Side-chain edits in a minibinder against a Methylobacterium chaperone

The target is a type III secretion system chaperone from Methylobacterium, or possibly one domain of it. The site spans a helix near its N-terminus, the following loop and the adjoining strands.

Target sequence: MERVLEEIMSQIGPMDDDIQTVLRMTDGRWIVRFGEIDVEVEHDPATNRLMFSTLIAPVPPGRAAEVLEALLLYAMAWRETGGVRMALNGPGGAVVQMADVFAPDADARTVVTVARNLAGRVPFWHDFLVAQSQAAGAPQAGAPGSFAFETMIRG

Starting binder, 66 residues: MTEKELLKYYDDAEEYVEIKADNKKDVKFIKDVLKKHNLDFEIVKIGSYYSPKTGKTRYDYKLVKK

This is the structural model for those sequences.
Amino acid sequence: MERVLEEIMSQIGPMDDDIQTVLRMTDGRWIVRFGEIDVEVEHDPATNRLMFSTLIAPVPPGRAAEVLEALLLYAMAWRETGGVRMALNGPGGAVVQMADVFAPDADARTVVTVARNLAGRVPFWHDFLVAQSQAAGAPQAGAPGSFAFETMIRG
Amino acid sequence: MTEKELLKYYDDAEEYVEIKADNKKDVKFIKDVLKKHNLDFEIVKIGSYYSPKTGKTRYDYKLVKK
């Protein structure tokens, strides 16, 4: 499987002019760079899935409840998210965006499509988190989470 | 690509990085910079494509760290 994935990952740079570079890391990891946005691609041999992720930003202190509610509501809207899901990379950690495909079904076009979709969504999530950090601790009745939810899923 | 950008790509990657080039002069520039900085490398051509952004055929190389 690793040799097939290496071939696939070597093919994607020539396929997409928006891919600035592809970096090969150790342990079955690559970074696909779209300008200033990195999409990490990792093969998980245990599940035989190809995992895609982007790091967005830390959860703003004092706004965790609002941010986490929005992320949970996004997860419930899975029919509209195209297989994209949000998570934290650890306790008190950063917001990450994730997707995955079954590795035997992957080809270069699929990899480019998924990676490009994640990269394209990063500015929206980043702006959402920036807005939460700027909302100076005066919570509005439900509105920020609800409004952000509709905006997030329309993407 | 600038010398500073090339060195950053080299440092960011652990095993290899894809480098895009327009011509052989770009490849020579890459080799000259890495040699100047005593960085070990191998360059392998991996393909070419038409770039709508530049209106030219571009070439992809795998810059392998040694």

All structures and binding outcomes here are computed by a model, not measured. Each step edits the baseline, the best binder so far, and is compared with it.

The first step changes aspartate 60 to glycine and lysine 62 to methionine, and predicted affinity falls sharply. In the baseline, Asp60 rests against the target's Pro14, while Lys62 forms a salt bridge with its Glu6 and a hydrogen bond with its Ser10. The variant cannot be placed reliably. Lost packing or lost charge pairing could be responsible, and the baseline stands.

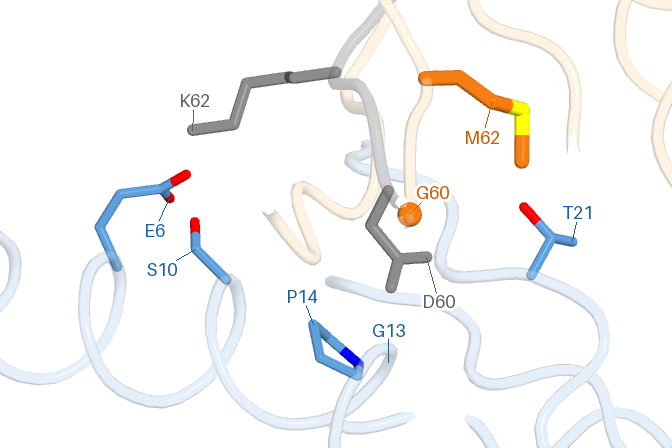
Aspartate 60 to glycine and lysine 62 to methionine, overlaid on the earlier pose near target Glu6, Ser10 and Pro14, with old side chains gray, new ones orange and target residues blue. Each close-up shows one of several predicted models, with close polar atoms joined by dashes; only those that persist from model to model count as bonds in the text.

With tyrosine 49 to isoleucine, on the binder's second strand, predicted affinity is greatly reduced. Tyr49 lies against target Pro14 and Asp17 and hydrogen-bonds to the latter. Isoleucine has neither ring nor hydroxyl, which may matter in this background. No dependable pose emerges, and the edit is dropped.

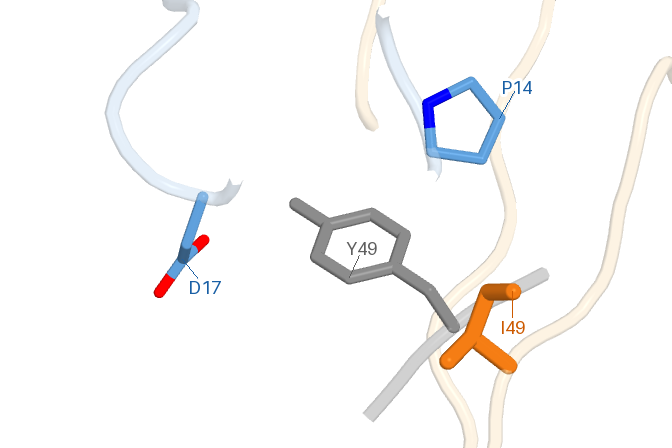
Tyrosine 49 to isoleucine, overlaid on the earlier pose beside target Pro14 and Asp17.

The binder bearing tyrosine 9 to glutamate, in its first helix, is predicted to stick far worse than the baseline. Tyr9 touches target Gln20 and Thr21 and hydrogen-bonds to Gln20. The variant's placement is uncertain, but another acid may be unwelcome near the binder's Glu5 and Asp12. Tyrosine stays.

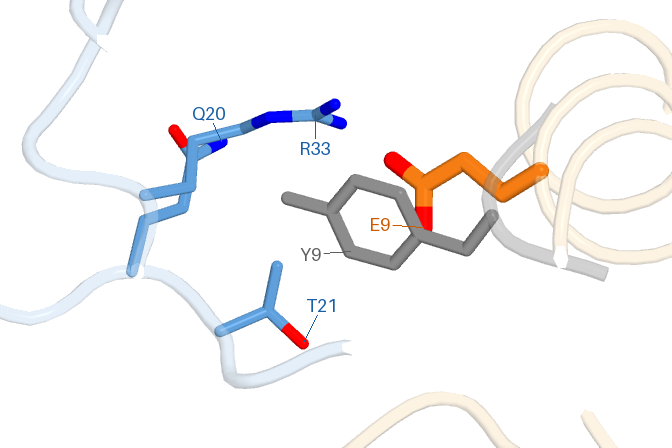
Tyrosine 9 to glutamate, overlaid on the earlier pose near target Gln20, Thr21 and Arg33.

Changing tyrosine 16 to arginine and glutamate 18 to tyrosine weakens the modelled interaction. Both lie on the binder's first strand, which pairs backbone to backbone with target Val22 and Arg24. Tyr16 also hydrogen-bonds to target Glu6 and Trp30 and leans on Arg24, which an arginine might repel. Without a trustworthy pose the cause stays open, and neither edit is kept.

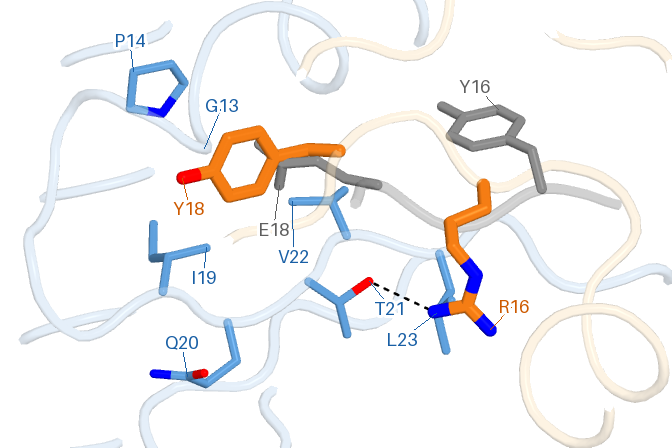
Tyrosine 16 to arginine and glutamate 18 to tyrosine, with target Gly13, Thr21, Val22 and Leu23.

Following glutamate 18 to isoleucine and tyrosine 49 to isoleucine, predicted affinity increases. Glu18 sits against target Gly13 and Val22, whereas Ile18 meets Ser10 and Val22 and preserves the strand pairing. Ile49 gives up the hydrogen bond but lies along the target from Pro14 to Asp17. Since Ile49 alone fares badly, Ile18 appears to make the difference, probably because a branched hydrocarbon suits the surface of Val22 better than a charge. Both edits enter the baseline.

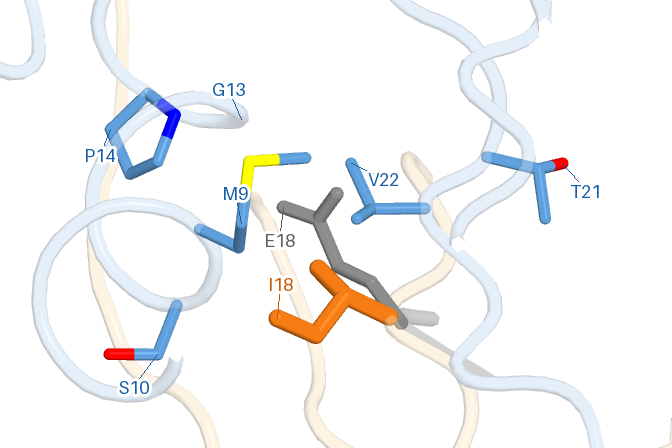
Glutamate 18 to isoleucine, with target Ser10, Gly13 and Val22.

After arginine 58 to glycine, on the third strand, computed affinity is much reduced. In this baseline Arg58 hydrogen-bonds to target Gln20 and the backbone of Asp17. Glycine cannot reach either and may also loosen the strand. The pose becomes unreliable, so arginine remains.

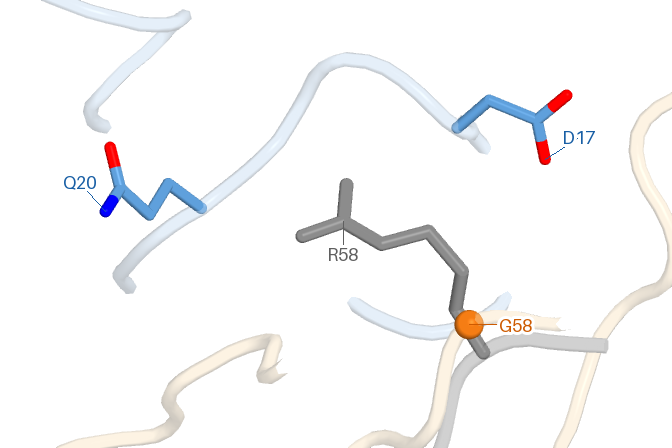
Arginine 58 to glycine, with target Asp17 and Gln20.

The binder bearing isoleucine 19 to valine, on the first strand, is expected to stick better. Ile19 only grazes target Gln20, and Val19 grazes Gln20 and Thr21. Elsewhere, the binder's Tyr9 gains packing on target Arg33 and a hydrogen bond to Asp38. The benefit may therefore be indirect, with the smaller side chain letting the binder settle differently. Val19 is carried forward.

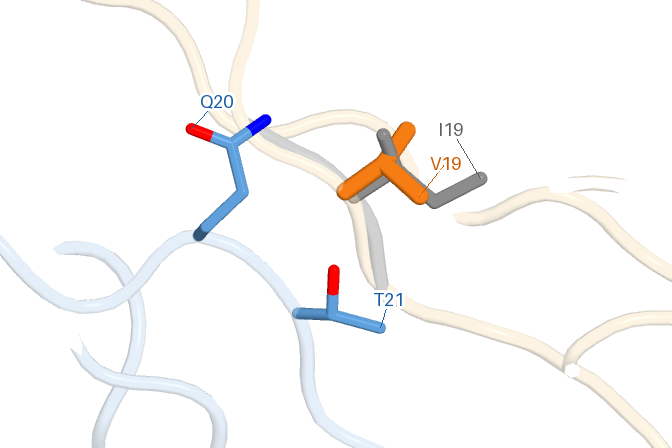
Isoleucine 19 to valine, with target Gln20 and Thr21.

In the methionine 1 to isoleucine variant, the predicted interaction is greatly weakened. This terminal residue only brushes target Gln20 and Thr21, yet the variant has no convincing pose. The contacts do not explain the loss, and the edit is discarded.

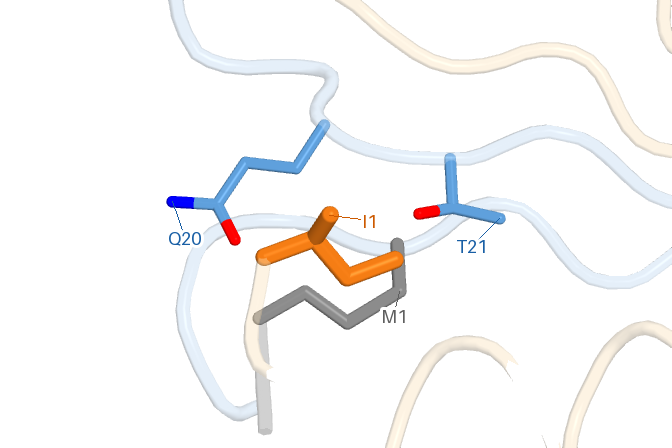
Methionine 1 to isoleucine, with target Gln20 and Thr21.

Following isoleucine 49 to phenylalanine and aspartate 60 to glutamine, modelled affinity rises. Position 49 narrows its contact to target Pro14, and aromatic rings often stack well on proline. Gln60 still touches Pro14 and, instead of packing on target Gly13, hydrogen-bonds to the backbone of Ser10, which an amide can do and a carboxylate acting only as acceptor generally cannot. The binder's Asp12 also regains a salt bridge with target Arg33. Either edit may contribute, and both join the baseline.

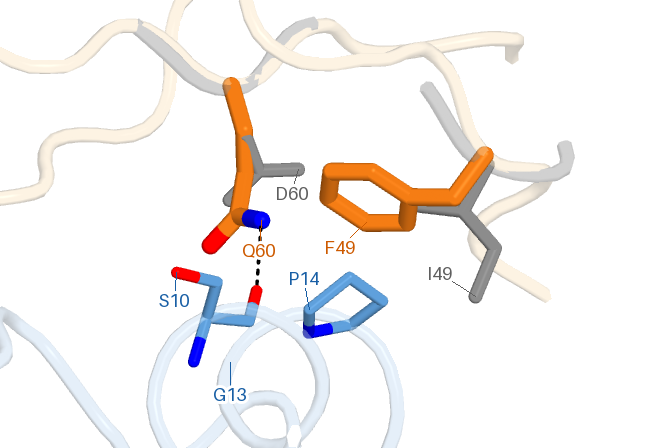
Isoleucine 49 to phenylalanine and aspartate 60 to glutamine, with the old binder overlaid on the new pose near target Ser10, Gly13 and Pro14.

After alanine 13 to leucine and isoleucine 18 to glutamate, predicted affinity is far lower, and no firm pose is found. Ala13, in the loop before the first strand, fits against target Leu23, where leucine may be too large. Glu18 would return a charge to the patch by target Val22. That agrees with the earlier evidence for Ile18, although the effects cannot be separated. Both edits are rejected.

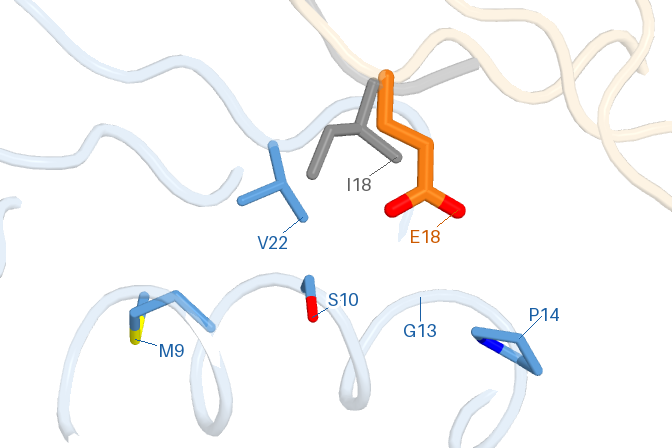
Isoleucine 18 to glutamate, with target Ser10, Gly13 and Val22.

The binder bearing tyrosine 9 to asparagine is predicted to hold the target better. Tyr9 hydrogen-bonds to target Gln20 and packs on Thr21 and Arg33. Asn9 keeps the packing on Thr21 and hydrogen-bonds to both Thr21 and Arg33, while the binder's Glu5 takes over Gln20. A short, neutral amide seems to fit here as the longer, charged glutamate does not. This variant becomes the baseline.

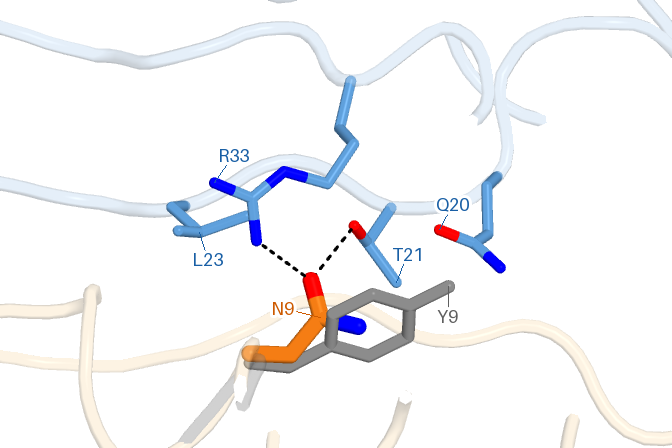
Tyrosine 9 to asparagine, with target Gln20, Thr21 and Arg33.

With valine 19 to tryptophan and phenylalanine 49 to leucine, the computed interaction is much weaker. Trp19 scarcely reaches the target, Leu49 still meets its Pro14, and the hydrogen bonds from binder Glu5 to target Gln20 and binder Asn9 to target Thr21 disappear. Bulk at 19 may shift the helix, or the ring at 49 may be missed. The baseline is unchanged.

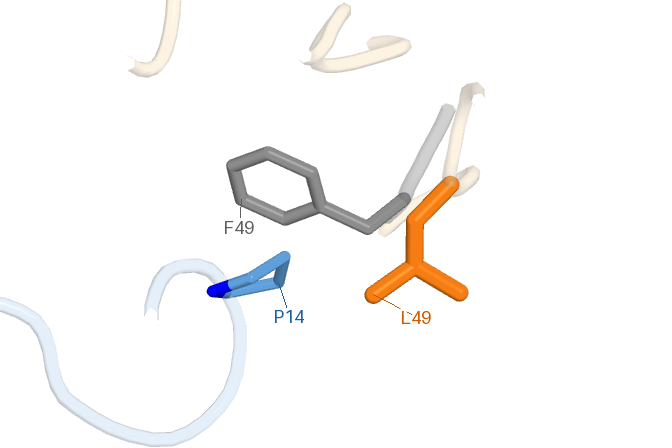
Phenylalanine 49 to leucine, with target Pro14.

Following glutamate 15 to glutamine, on the first strand, predicted affinity is roughly maintained. Both residues pair with the backbone of target Arg24 and pack on that residue, and Gln15 adds packing and a hydrogen bond at Met25. The backbone pairing, which needs no particular side chain, probably matters most. Glu15 is retained.

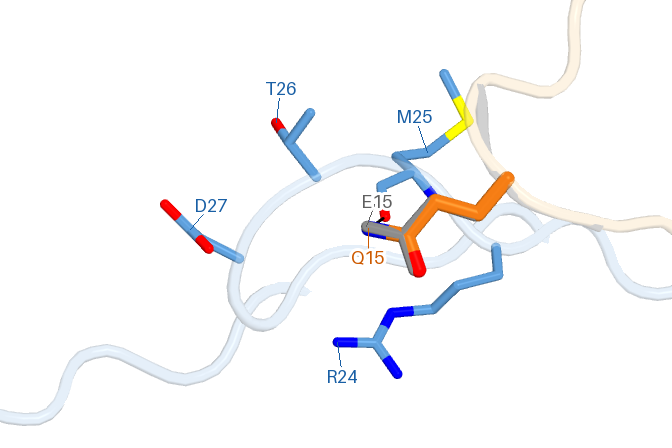
Glutamate 15 to glutamine, with target Arg24, Met25 and Thr26.

After asparagine 9 to tryptophan and alanine 13 to tyrosine, expected affinity drops steeply. Trp9 has no lasting contact in place of the bonds to target Thr21 and Arg33. Tyr13 leaves target Leu23 and only skims Arg24 and Met25, and the binder's Glu14 loses bonds to target Arg24, Thr26 and Arg29. The larger residues plausibly push this region away, and neither is adopted.

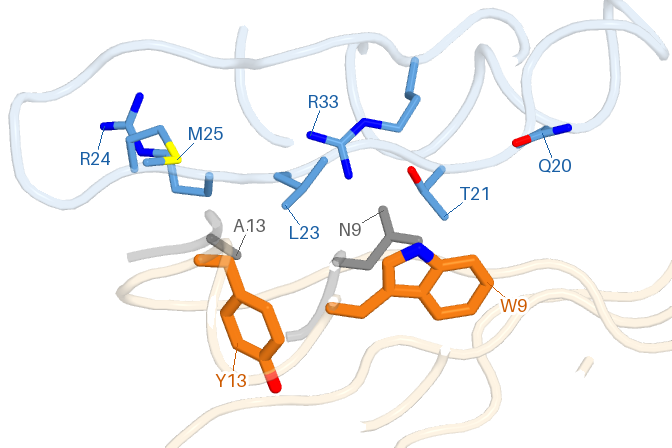
Asparagine 9 to tryptophan and alanine 13 to tyrosine, with target Thr21, Leu23, Arg24 and Arg33.

The binder bearing glutamate 15 to leucine and phenylalanine 49 to tyrosine is predicted to stick about as well as the baseline. Leu15 keeps the backbone pairing with target Arg24 and spreads onto Met25 and Thr26, while Tyr49 meets target Pro14 as phenylalanine does. Both seem tolerated, but the baseline stays.

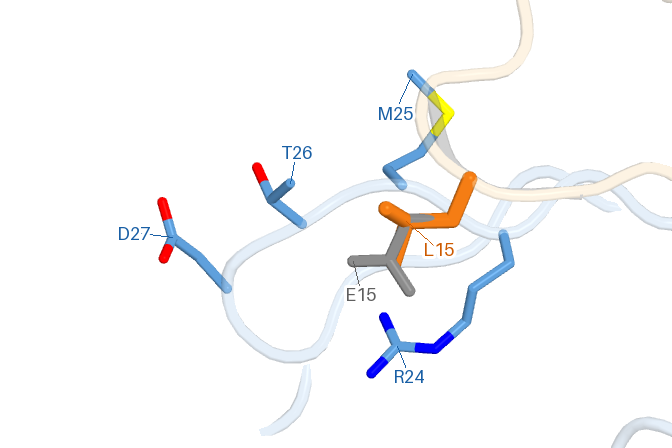
Glutamate 15 to leucine, with target Arg24, Met25 and Thr26.

In the glutamate 14 to tyrosine and lysine 20 to arginine variant, the modelled interaction is severely weakened. Tyr14, in the loop, keeps the backbone bond to target Arg24 but loses glutamate's hydrogen bonds to Thr26 and salt bridge with Arg29. Lys20, on the first strand, bonds to the backbone of target Gly13, Asp16 and Ile19, whereas Arg20 hardly reaches Asp17. The broad guanidinium may not fit where a compact amine does. Either loss could explain the result, and both edits are dropped.

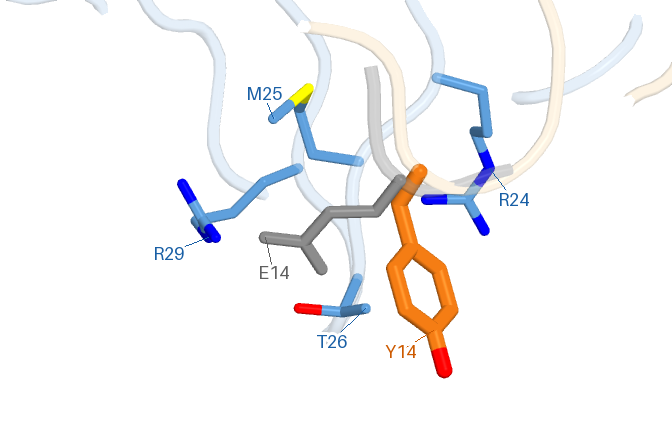
Glutamate 14 to tyrosine, with target Arg24, Thr26 and Arg29.

Following lysine 8 to aspartate and lysine 20 to isoleucine, predicted affinity decreases greatly. Asp8, in the helix, removes a like charge near target Arg33 but makes no stable contact. Ile20 packs on target Gly13 and Ile19 and pairs with the backbone of Gln20, yet has no amine to bond to the loop. This again suggests a role for Lys20, without isolating it. Both lysines stay.

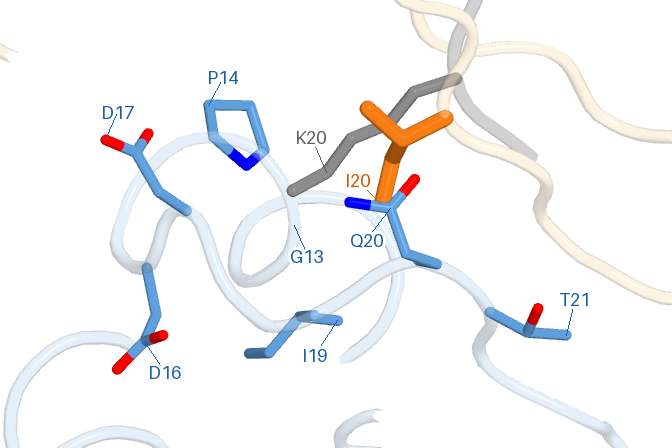
Lysine 20 to isoleucine, with target Gly13, Asp16, Ile19 and Gln20.

After phenylalanine 49 to asparagine and lysine 53 to tyrosine, computed affinity is far lower. Asn49 still touches target Pro14 but offers less nonpolar surface. Lys53, in a loop, lies against target Asp17, which Tyr53 only grazes, without a complementary charge. Either could be costly, and neither is kept.

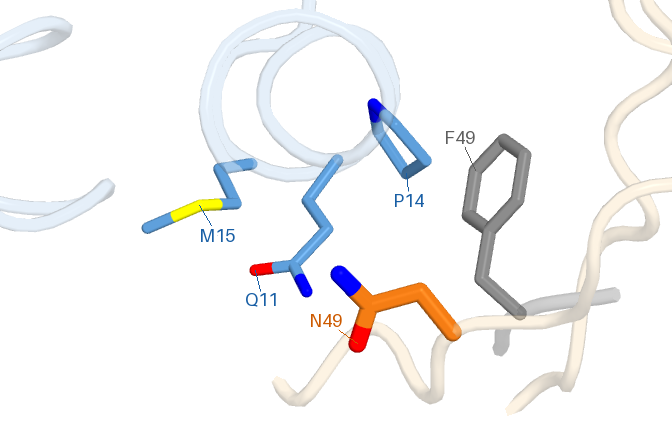
Phenylalanine 49 to asparagine, with target Gln11, Pro14 and Met15.

The binder bearing lysine 53 to histidine and glutamine 60 to leucine is predicted to stick far worse. His53 all but loses target Asp17, and Leu60 keeps target Pro14 but cannot hydrogen-bond to Ser10. The binder's Asn9 also leaves target Thr21. Lost polar complementarity is a plausible cause, and the baseline stands.

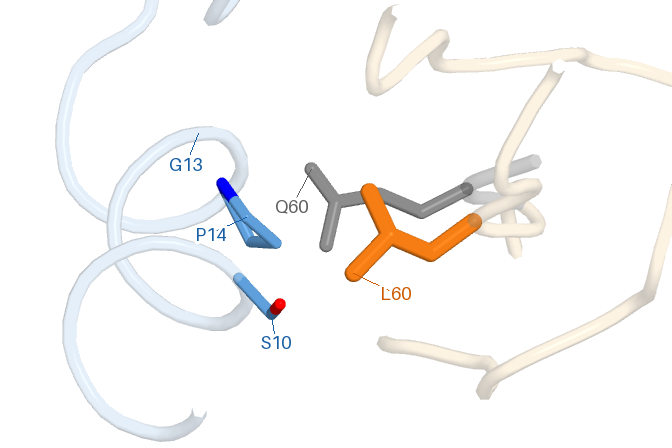
Glutamine 60 to leucine, with target Ser10, Gly13 and Pro14.

The best design is thus the baseline carrying Asn9, Ile18, Val19, Phe49 and Gln60. It is predicted to bind far better than the start, with a confidently modelled interface.

Final binder: MTEKELLKNYDDAEEYVIVKADNKKDVKFIKDVLKKHNLDFEIVKIGSFYSPKTGKTRYQYKLVKK

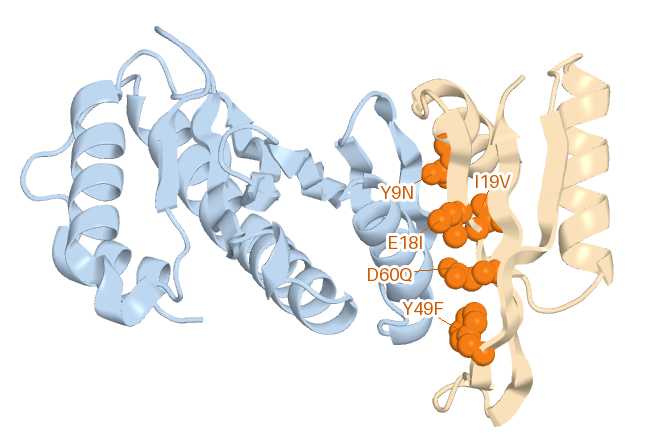
The final complex, with the target pale blue, the binder pale orange and side chains that differ from the start as orange spheres.

The predictions favor a binder strand paired with target Val22 and Arg24, with a branched nonpolar residue at 18, a small one at 19 and some freedom at 15. They favor a short amide at 9 for target Thr21 and Arg33, and a ring at 49 over target Pro14 alongside a hydrogen-bond donor at 60. On evidence from paired edits, they also favor keeping Ala13 against target Leu23, Tyr16 by Glu6, Glu14 by Thr26 and Arg29, and Lys20 and Lys53 at the target's loop. They disfavor glutamate at 9, glycine at 58 and isoleucine at 1, and, less certainly, bulk at 13 or 19 and a charge at 18.